Student: The target is a DUF4160 domain-containing protein from the Agrobacterium tumefaciens complex: MVALLRQHGMRFVIYTADHEPPHAHVYGEGEARIDLVSLGVLTQGGMSDRDVRRAVAVIEENRMLFVQTWRQYHG

The starting minibinder is: GPAARAARIRRLLPELRRLLRALDRFEAEVRAGRVDPARYEREMNAFNRAQTLFYKARRRSPEVARLSRQVNARINRIMDIFAALQQ

Predicted structure:
Amino acid sequence: MVALLRQHGMRFVIYTADHEPPHAHVYGEGEARIDLVSLGVLTQGGMSDRDVRRAVAVIEENRMLFVQTWRQYHG
Amino acid sequence: GPAARAARIRRLLPELRRLLRALDRFEAEVRAGRVDPARYEREMNAFNRAQTLFYKARRRSPEVARLSRQVNARINRIMDIFAALQQ
């Protein structure tokens, strides 16, 4: 597990034993899985729509970091 | 009904307290240098997933909400300790 950053009371992580498509897990008040290429929301479990929008914005602002980290462990 | 919901929430409190104890035990192992990266990922994934099982109840119980915040803080602390040990 690589913890990339914490922002807005949320953790942004990538697991090295995970499956395509490239995605991050976000944990806070609820959880979400967000596609790193499309920025689409793959799953949203108990996370508010506002927190999901914030999470997408954080990933978009740091997209190179997330994509490079995914590729480092998944090719 | 409300009585059945209250009973379900009360049953979650021992589970949350057990999760907190498991996190404290795992933290001790991390501090001792006994946890490799593969075990770290498996355990942290399990802790993150276990934490999400209580999200539905936290809005209905101040005590569940409080214990859930403690779980979150422990997960964050373990991540910081592990990252520091990998330097």

Tutor: Everything said here about structures and binding comes from computational prediction, not measurement.

Student: Would Glu41Phe/Phe82Tyr be expected to raise or lower binding?

Tutor: Lower it sharply, most likely. Binder Glu41, in helix 2, hydrogen-bonds to the backbone of target Met1, Thr16 and Ala17, which a phenylalanine side chain cannot do. Position 82, in helix 3, has no steady contact to lose. No reliable complex emerges, so the starting design remains the parent.

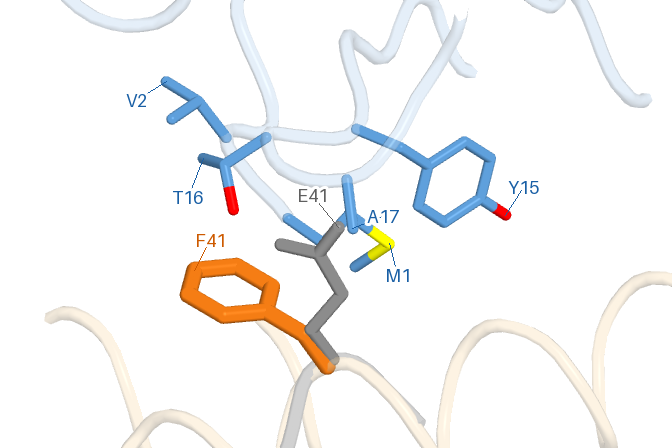
Glu41Phe overlaid near target Met1, Thr16 and Ala17, with the old side chain gray, the new one orange and target residues blue. Here and below, any dashes link polar atoms that lie close in one sampled model; the discussion ignores those that don't recur across predictions.

Student: What is the expected affinity change for Ile75Tyr/Asp80Phe?

Tutor: A large decrease, with no dependable pose. In helix 3, Ile75 rests against target Arg11 and Asp80 forms a salt bridge with target Arg6. Phenylalanine removes that charge pairing, and tyrosine may crowd Arg11.

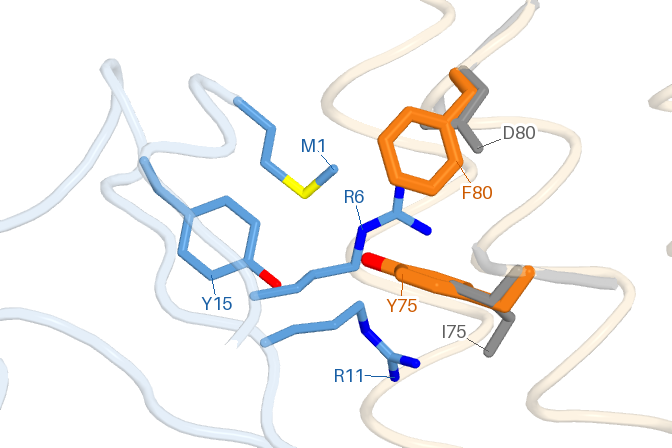
Ile75Tyr/Asp80Phe overlaid near target Arg6 and Arg11.

Student: Can I order Tyr55Ala/Asn76Arg without worrying about losing predicted binding?

Tutor: No, predicted binding drops steeply, and the binder's placement becomes uncertain. Its Tyr55 lies along the target's Gly28 to Gly30 loop, hydrogen-bonding to the backbone, which alanine probably cannot reach. Arg76 would also put positive charge where Asn76 meets target Arg6 and Arg11.

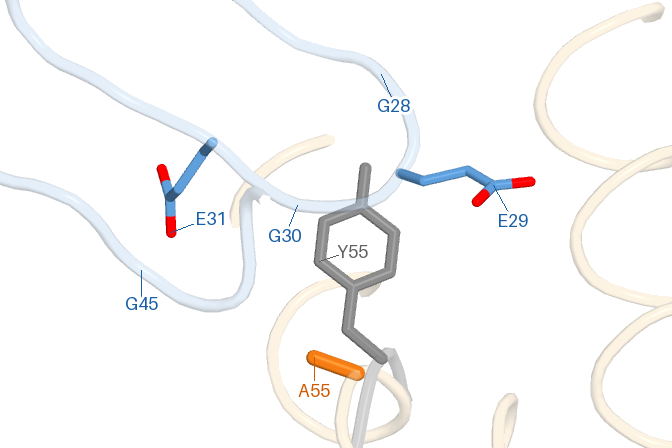
Tyr55Ala overlaid near target Gly28, Glu29 and Gly30.

Student: Is Asn48Ser/Ile75His predicted to raise or lower binding?

Tutor: Most likely lower it a great deal. Binder Asn48 hydrogen-bonds to target Arg11 and Tyr15 and touches Tyr27. Serine may be too short to span them, while histidine changes the surface facing Arg11. Without a trustworthy pose, both remain guesses.

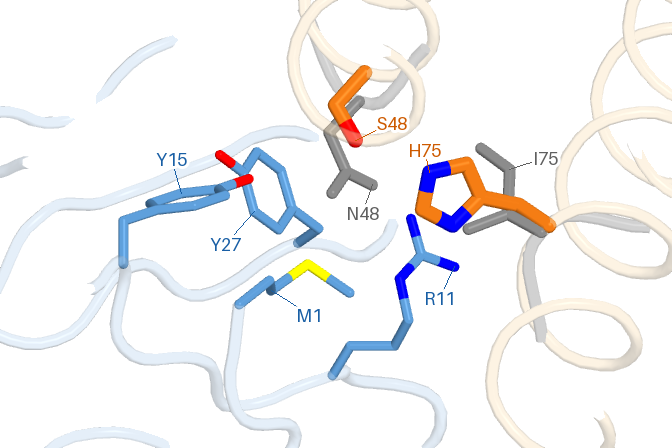
Asn48Ser/Ile75His overlaid near target Arg11, Tyr15 and Tyr27.

Student: What affinity change is expected for Asn72Phe/Asp80Gln?

Tutor: A large decrease, with no convincing complex. Phenylalanine gives up binder Asn72's hydrogen bond to target Arg11, and neutral glutamine cannot keep the salt bridge to target Arg6. Both arginines would lose a partner.

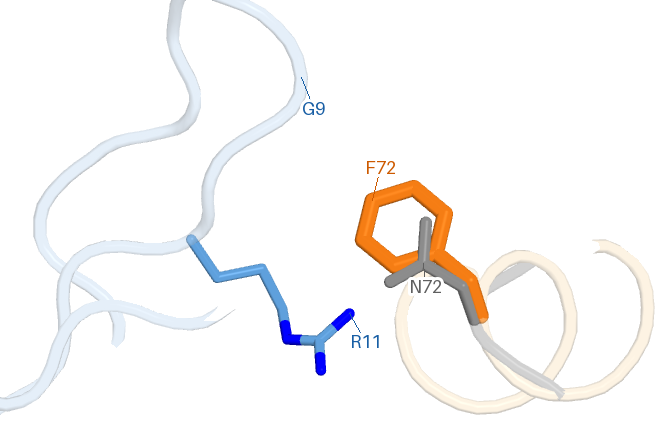
Asn72Phe overlaid near target Gly9 and Arg11.

Student: Can I order Glu41Arg/Tyr55Val and expect to keep binding?

Tutor: No, it is predicted to fall heavily, with no settled pose. Arginine offers hydrogen-bond donors where glutamate offered acceptors to the target backbone. Valine lacks the ring and hydroxyl that Tyr55 brings to the target's glycine-rich loop.

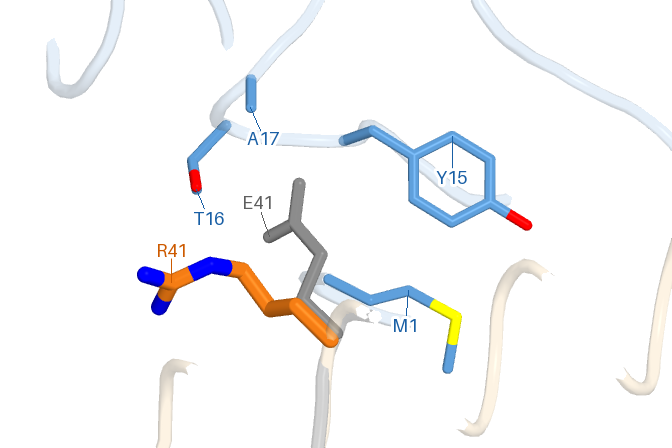
Glu41Arg overlaid near target Met1, Thr16 and Ala17.

Student: Which way would Glu41Ala/Thr52Asp move predicted binding?

Tutor: Far down, most likely, and the pose is unreliable. Alanine strips away position 41's hydrogen bonds. Binder Thr52 touches target Tyr27 and hydrogen-bonds to Glu31, so aspartate there would plausibly be repelled by that acid.

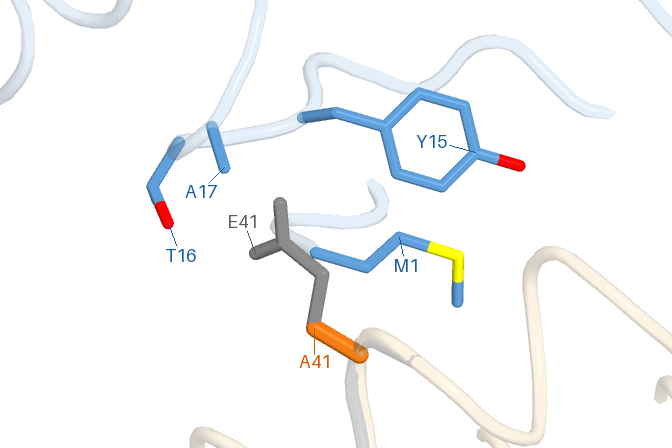
Glu41Ala overlaid near target Met1, Tyr15 and Thr16.

Student: What is the expected change for Glu41Ile/Thr52Gly?

Tutor: A large loss of predicted affinity, with no clear docking. Isoleucine offers bulk but no polar group for the target backbone. Glycine removes the side chain facing target Tyr27 and Glu31, and may loosen helix 2.

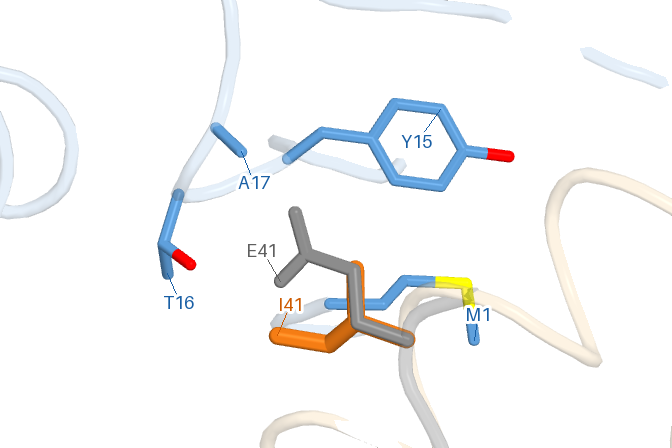
Glu41Ile overlaid near target Met1, Tyr15 and Thr16.

Student: Is Glu41Arg/Asn76Leu safe to order?

Tutor: No, modelled binding is much weaker and the placement doubtful. Besides the charge reversal at binder position 41, leucine approximates Asn76's size but cannot make its hydrogen bond to target Arg11.

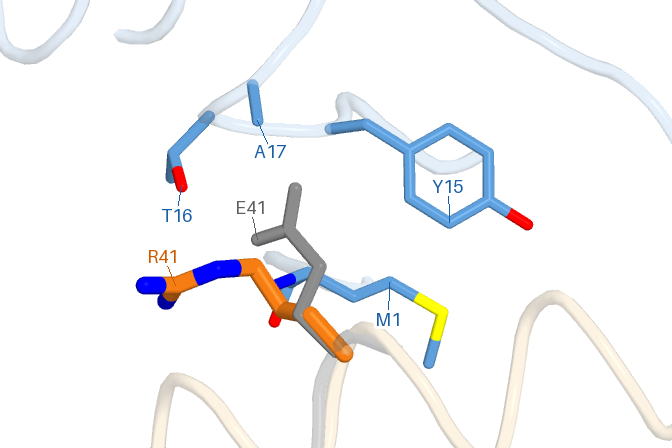
Glu41Arg overlaid near target Met1, Tyr15 and Ala17.

Student: Would Asn48Tyr/Tyr55Ser be expected to raise or lower binding?

Tutor: Lower it greatly, in all likelihood. Tyrosine may not fit where Asn48 sits among target Arg11, Tyr15 and Tyr27, and serine keeps a hydroxyl at 55 without the reach. No credible pose is available to check either idea.

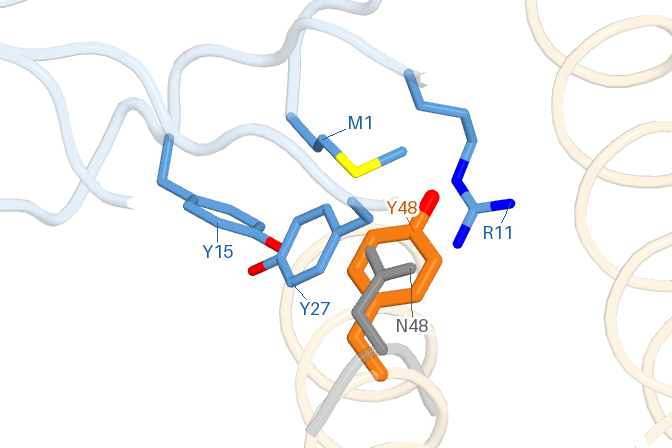
Asn48Tyr overlaid near target Arg11, Tyr15 and Tyr27.

Student: What affinity change should I expect from Thr52Gln/Asp80Gln?

Tutor: A large predicted decrease, without a secure pose. Glutamine can hydrogen-bond, but it is longer than the threonine beside target Glu31, and it lacks the charge that suits Asp80 to target Arg6. Polarity alone seems insufficient.

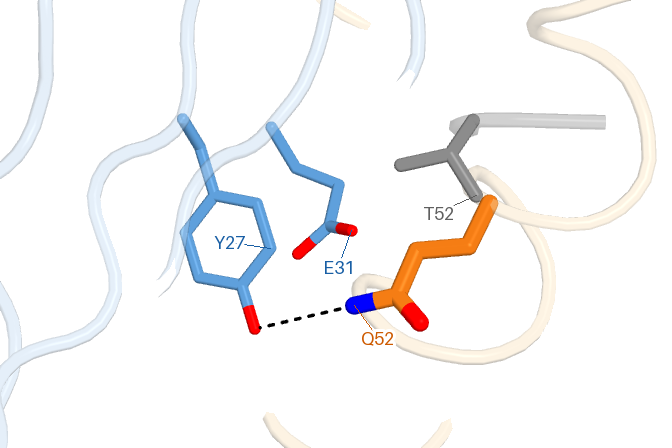
Thr52Gln near target Tyr27 and Glu31.

Student: Can I order Asn48Val/Asn72Leu without losing predicted binding?

Tutor: No, expect a steep drop, with no well-defined complex. Both binder asparagines hydrogen-bond to target Arg11. Hydrocarbon replacements could leave its charged tip partly buried without those partners.

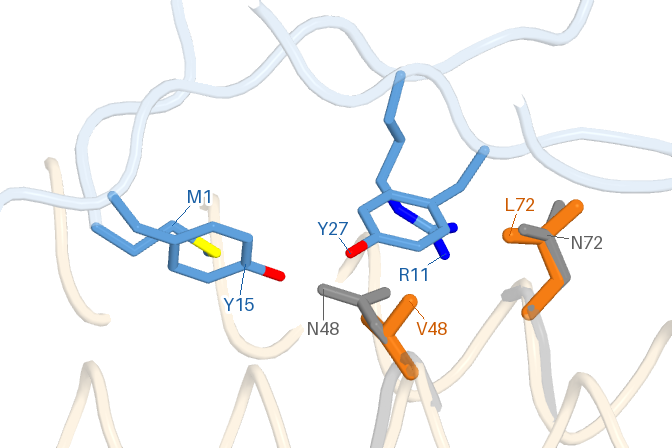
Asn48Val/Asn72Leu overlaid near target Arg11, Tyr15 and Tyr27.

Student: Would Gln51Val/Tyr55His be expected to raise or lower binding?

Tutor: Raise it, most likely, so this candidate becomes the parent. Val51, in helix 2, only grazes target Arg11, where glutamine made a hydrogen bond. His55 trades tyrosine's loop contacts for packing against target Gly46. Binder Thr52 picks up target Gly30 but loses its Tyr27 contact and Glu31 hydrogen bond, and Asn76 loses its bond to Arg11.

Student: How does that add up?

Tutor: The contacts don't really explain it. A smaller ring may sit more comfortably against the glycines, but neither edit can be credited alone.

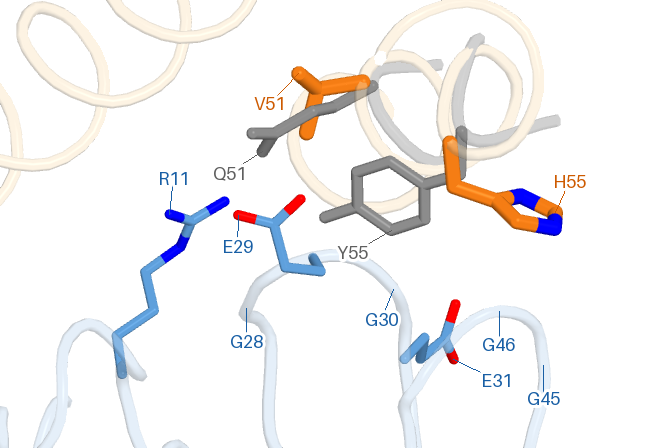
Gln51Val/Tyr55His near target Arg11, Gly30 and Gly46.

Student: What is the expected affinity change for Glu41Phe/Arg58Asn?

Tutor: A large decrease from the new parent, which stays. Phenylalanine again forfeits Glu41's hydrogen bonds, and asparagine cannot keep the salt bridge between binder Arg58, in helix 2, and target Glu29. The pose becomes unreliable.

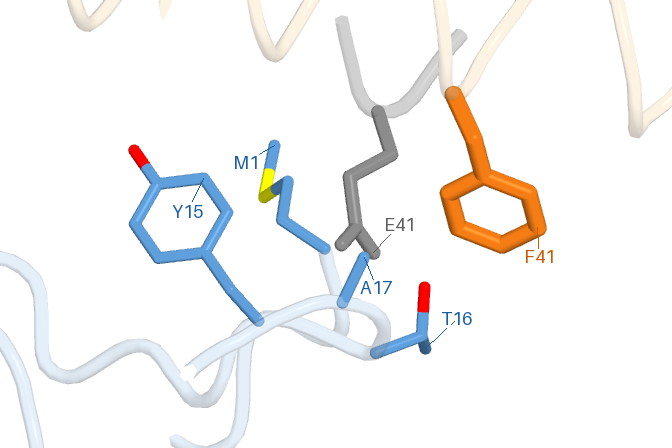
Glu41Phe overlaid near target Met1, Thr16 and Ala17.

Student: Can I order Ile75Gln/Met79Trp without worrying about losing predicted binding?

Tutor: Yes, predicted binding improves, and both edits carry forward. Gln75 keeps isoleucine's packing against target Arg11 and adds a hydrogen bond. Met79, also in helix 3, touched target Met1, Ala3 and Arg11. Trp79 leaves Met1 and spreads over Ala3, Leu5, Arg6, Arg11 and Val13. Its broad ring plausibly suits the nonpolar groups on those strands, though the edits' shares are unknown.

Student: Does the rest stay put?

Tutor: No, the binder shifts. Its Asn45 gains a hydrogen bond to target Tyr15, and His55 reaches target Gly30 and Gly45, while Glu41 loses its Tyr15 contact and its bonds to Thr16.

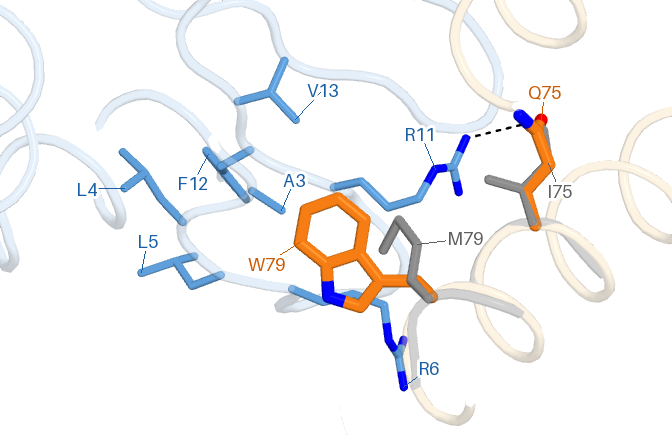
Ile75Gln/Met79Trp near target Ala3, Leu5, Arg6, Arg11 and Val13, with the old binder laid onto the new pose.

Student: Is Arg69Gln/Gln75Asn predicted to raise or lower binding?

Tutor: Lower it substantially, most likely, so the parent stays. Binder Arg69 lies against target Glu29, whereas neutral Gln69 hardly reaches it. Asn75 still touches target Arg11 but loses the hydrogen bond, perhaps because it is shorter. Elsewhere, binder Asn48 gains a bond to Arg11 and Thr52 touches Glu31, but Tyr40 loses its contact with target Met1, Glu41 its bond to Met1, and His55 its contact with Gly30.

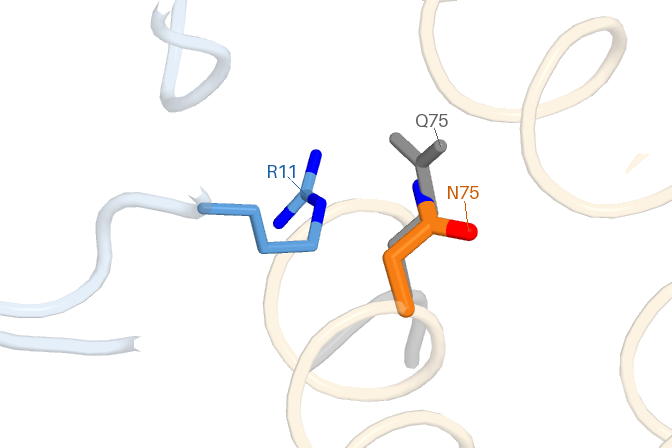
Gln75Asn near target Arg11.

Student: What is the expected affinity change for Asn48Met/Trp79Gln?

Tutor: A large decrease, with no believable pose. Glutamine probably cannot cover the target strands as tryptophan does, and methionine puts a longer, nonpolar chain where Asn48 meets target Tyr27. The parent is unchanged.

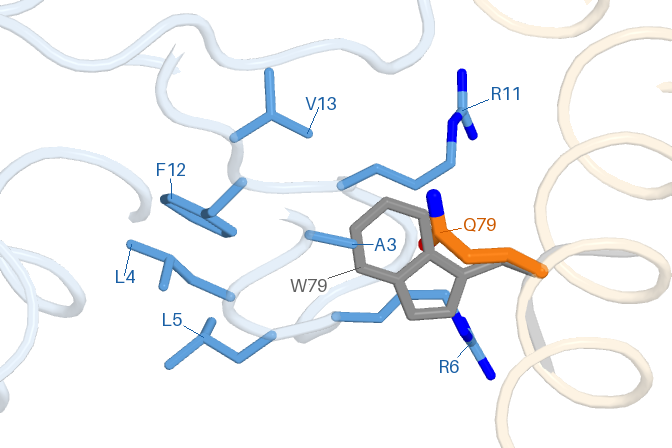
Trp79Gln overlaid near target Ala3, Leu5, Arg11 and Val13.

Student: Which design comes out best overall?

Tutor: The one carrying Gln51Val/Tyr55His/Ile75Gln/Met79Trp, with a confidently modelled interface and far better predicted binding than the start: GPAARAARIRRLLPELRRLLRALDRFEAEVRAGRVDPARYEREMNAFNRAVTLFHKARRRSPEVARLSRQVNARQNRIWDIFAALQQ

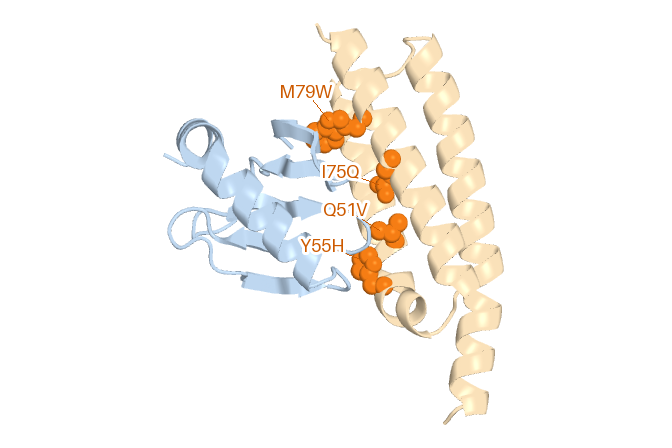
The final complex, with the target pale blue, the binder pale orange and side chains that differ from the start as orange spheres.

Student: So what does this target want from a binder?

Tutor: On helix 3, the predictions favor a broad aromatic, Trp79, over the target's strands, with neutral amides at 72, 75 and 76 hydrogen-bonding to target Arg11. They also favor complementary charges: Asp80 opposite target Arg6, and Arg58 and Arg69 beside target Glu29.

On helix 2, they favor Tyr40 and Glu41 against target Met1, and Asn45 and Asn48 against target Tyr15 and Tyr27. A compact polar ring, His55, fits among target Gly30, Gly45 and Gly46 and hydrogen-bonds to Glu31 in the final model. Position 51 accepts valine, so not every hydrogen bond to Arg11 appears necessary.

Student: And what should I avoid?

Tutor: The predictions disfavor candidates that replace Glu41, Asn48 or Thr52, neutralize Asp80 or either arginine beside Glu29, or put nonpolar side chains at 72 or 76. The same goes for alanine, valine or serine at 55, tyrosine, histidine or asparagine at 75, and glutamine at 79. Every edit comes paired with another, so these preferences are inferences from combinations.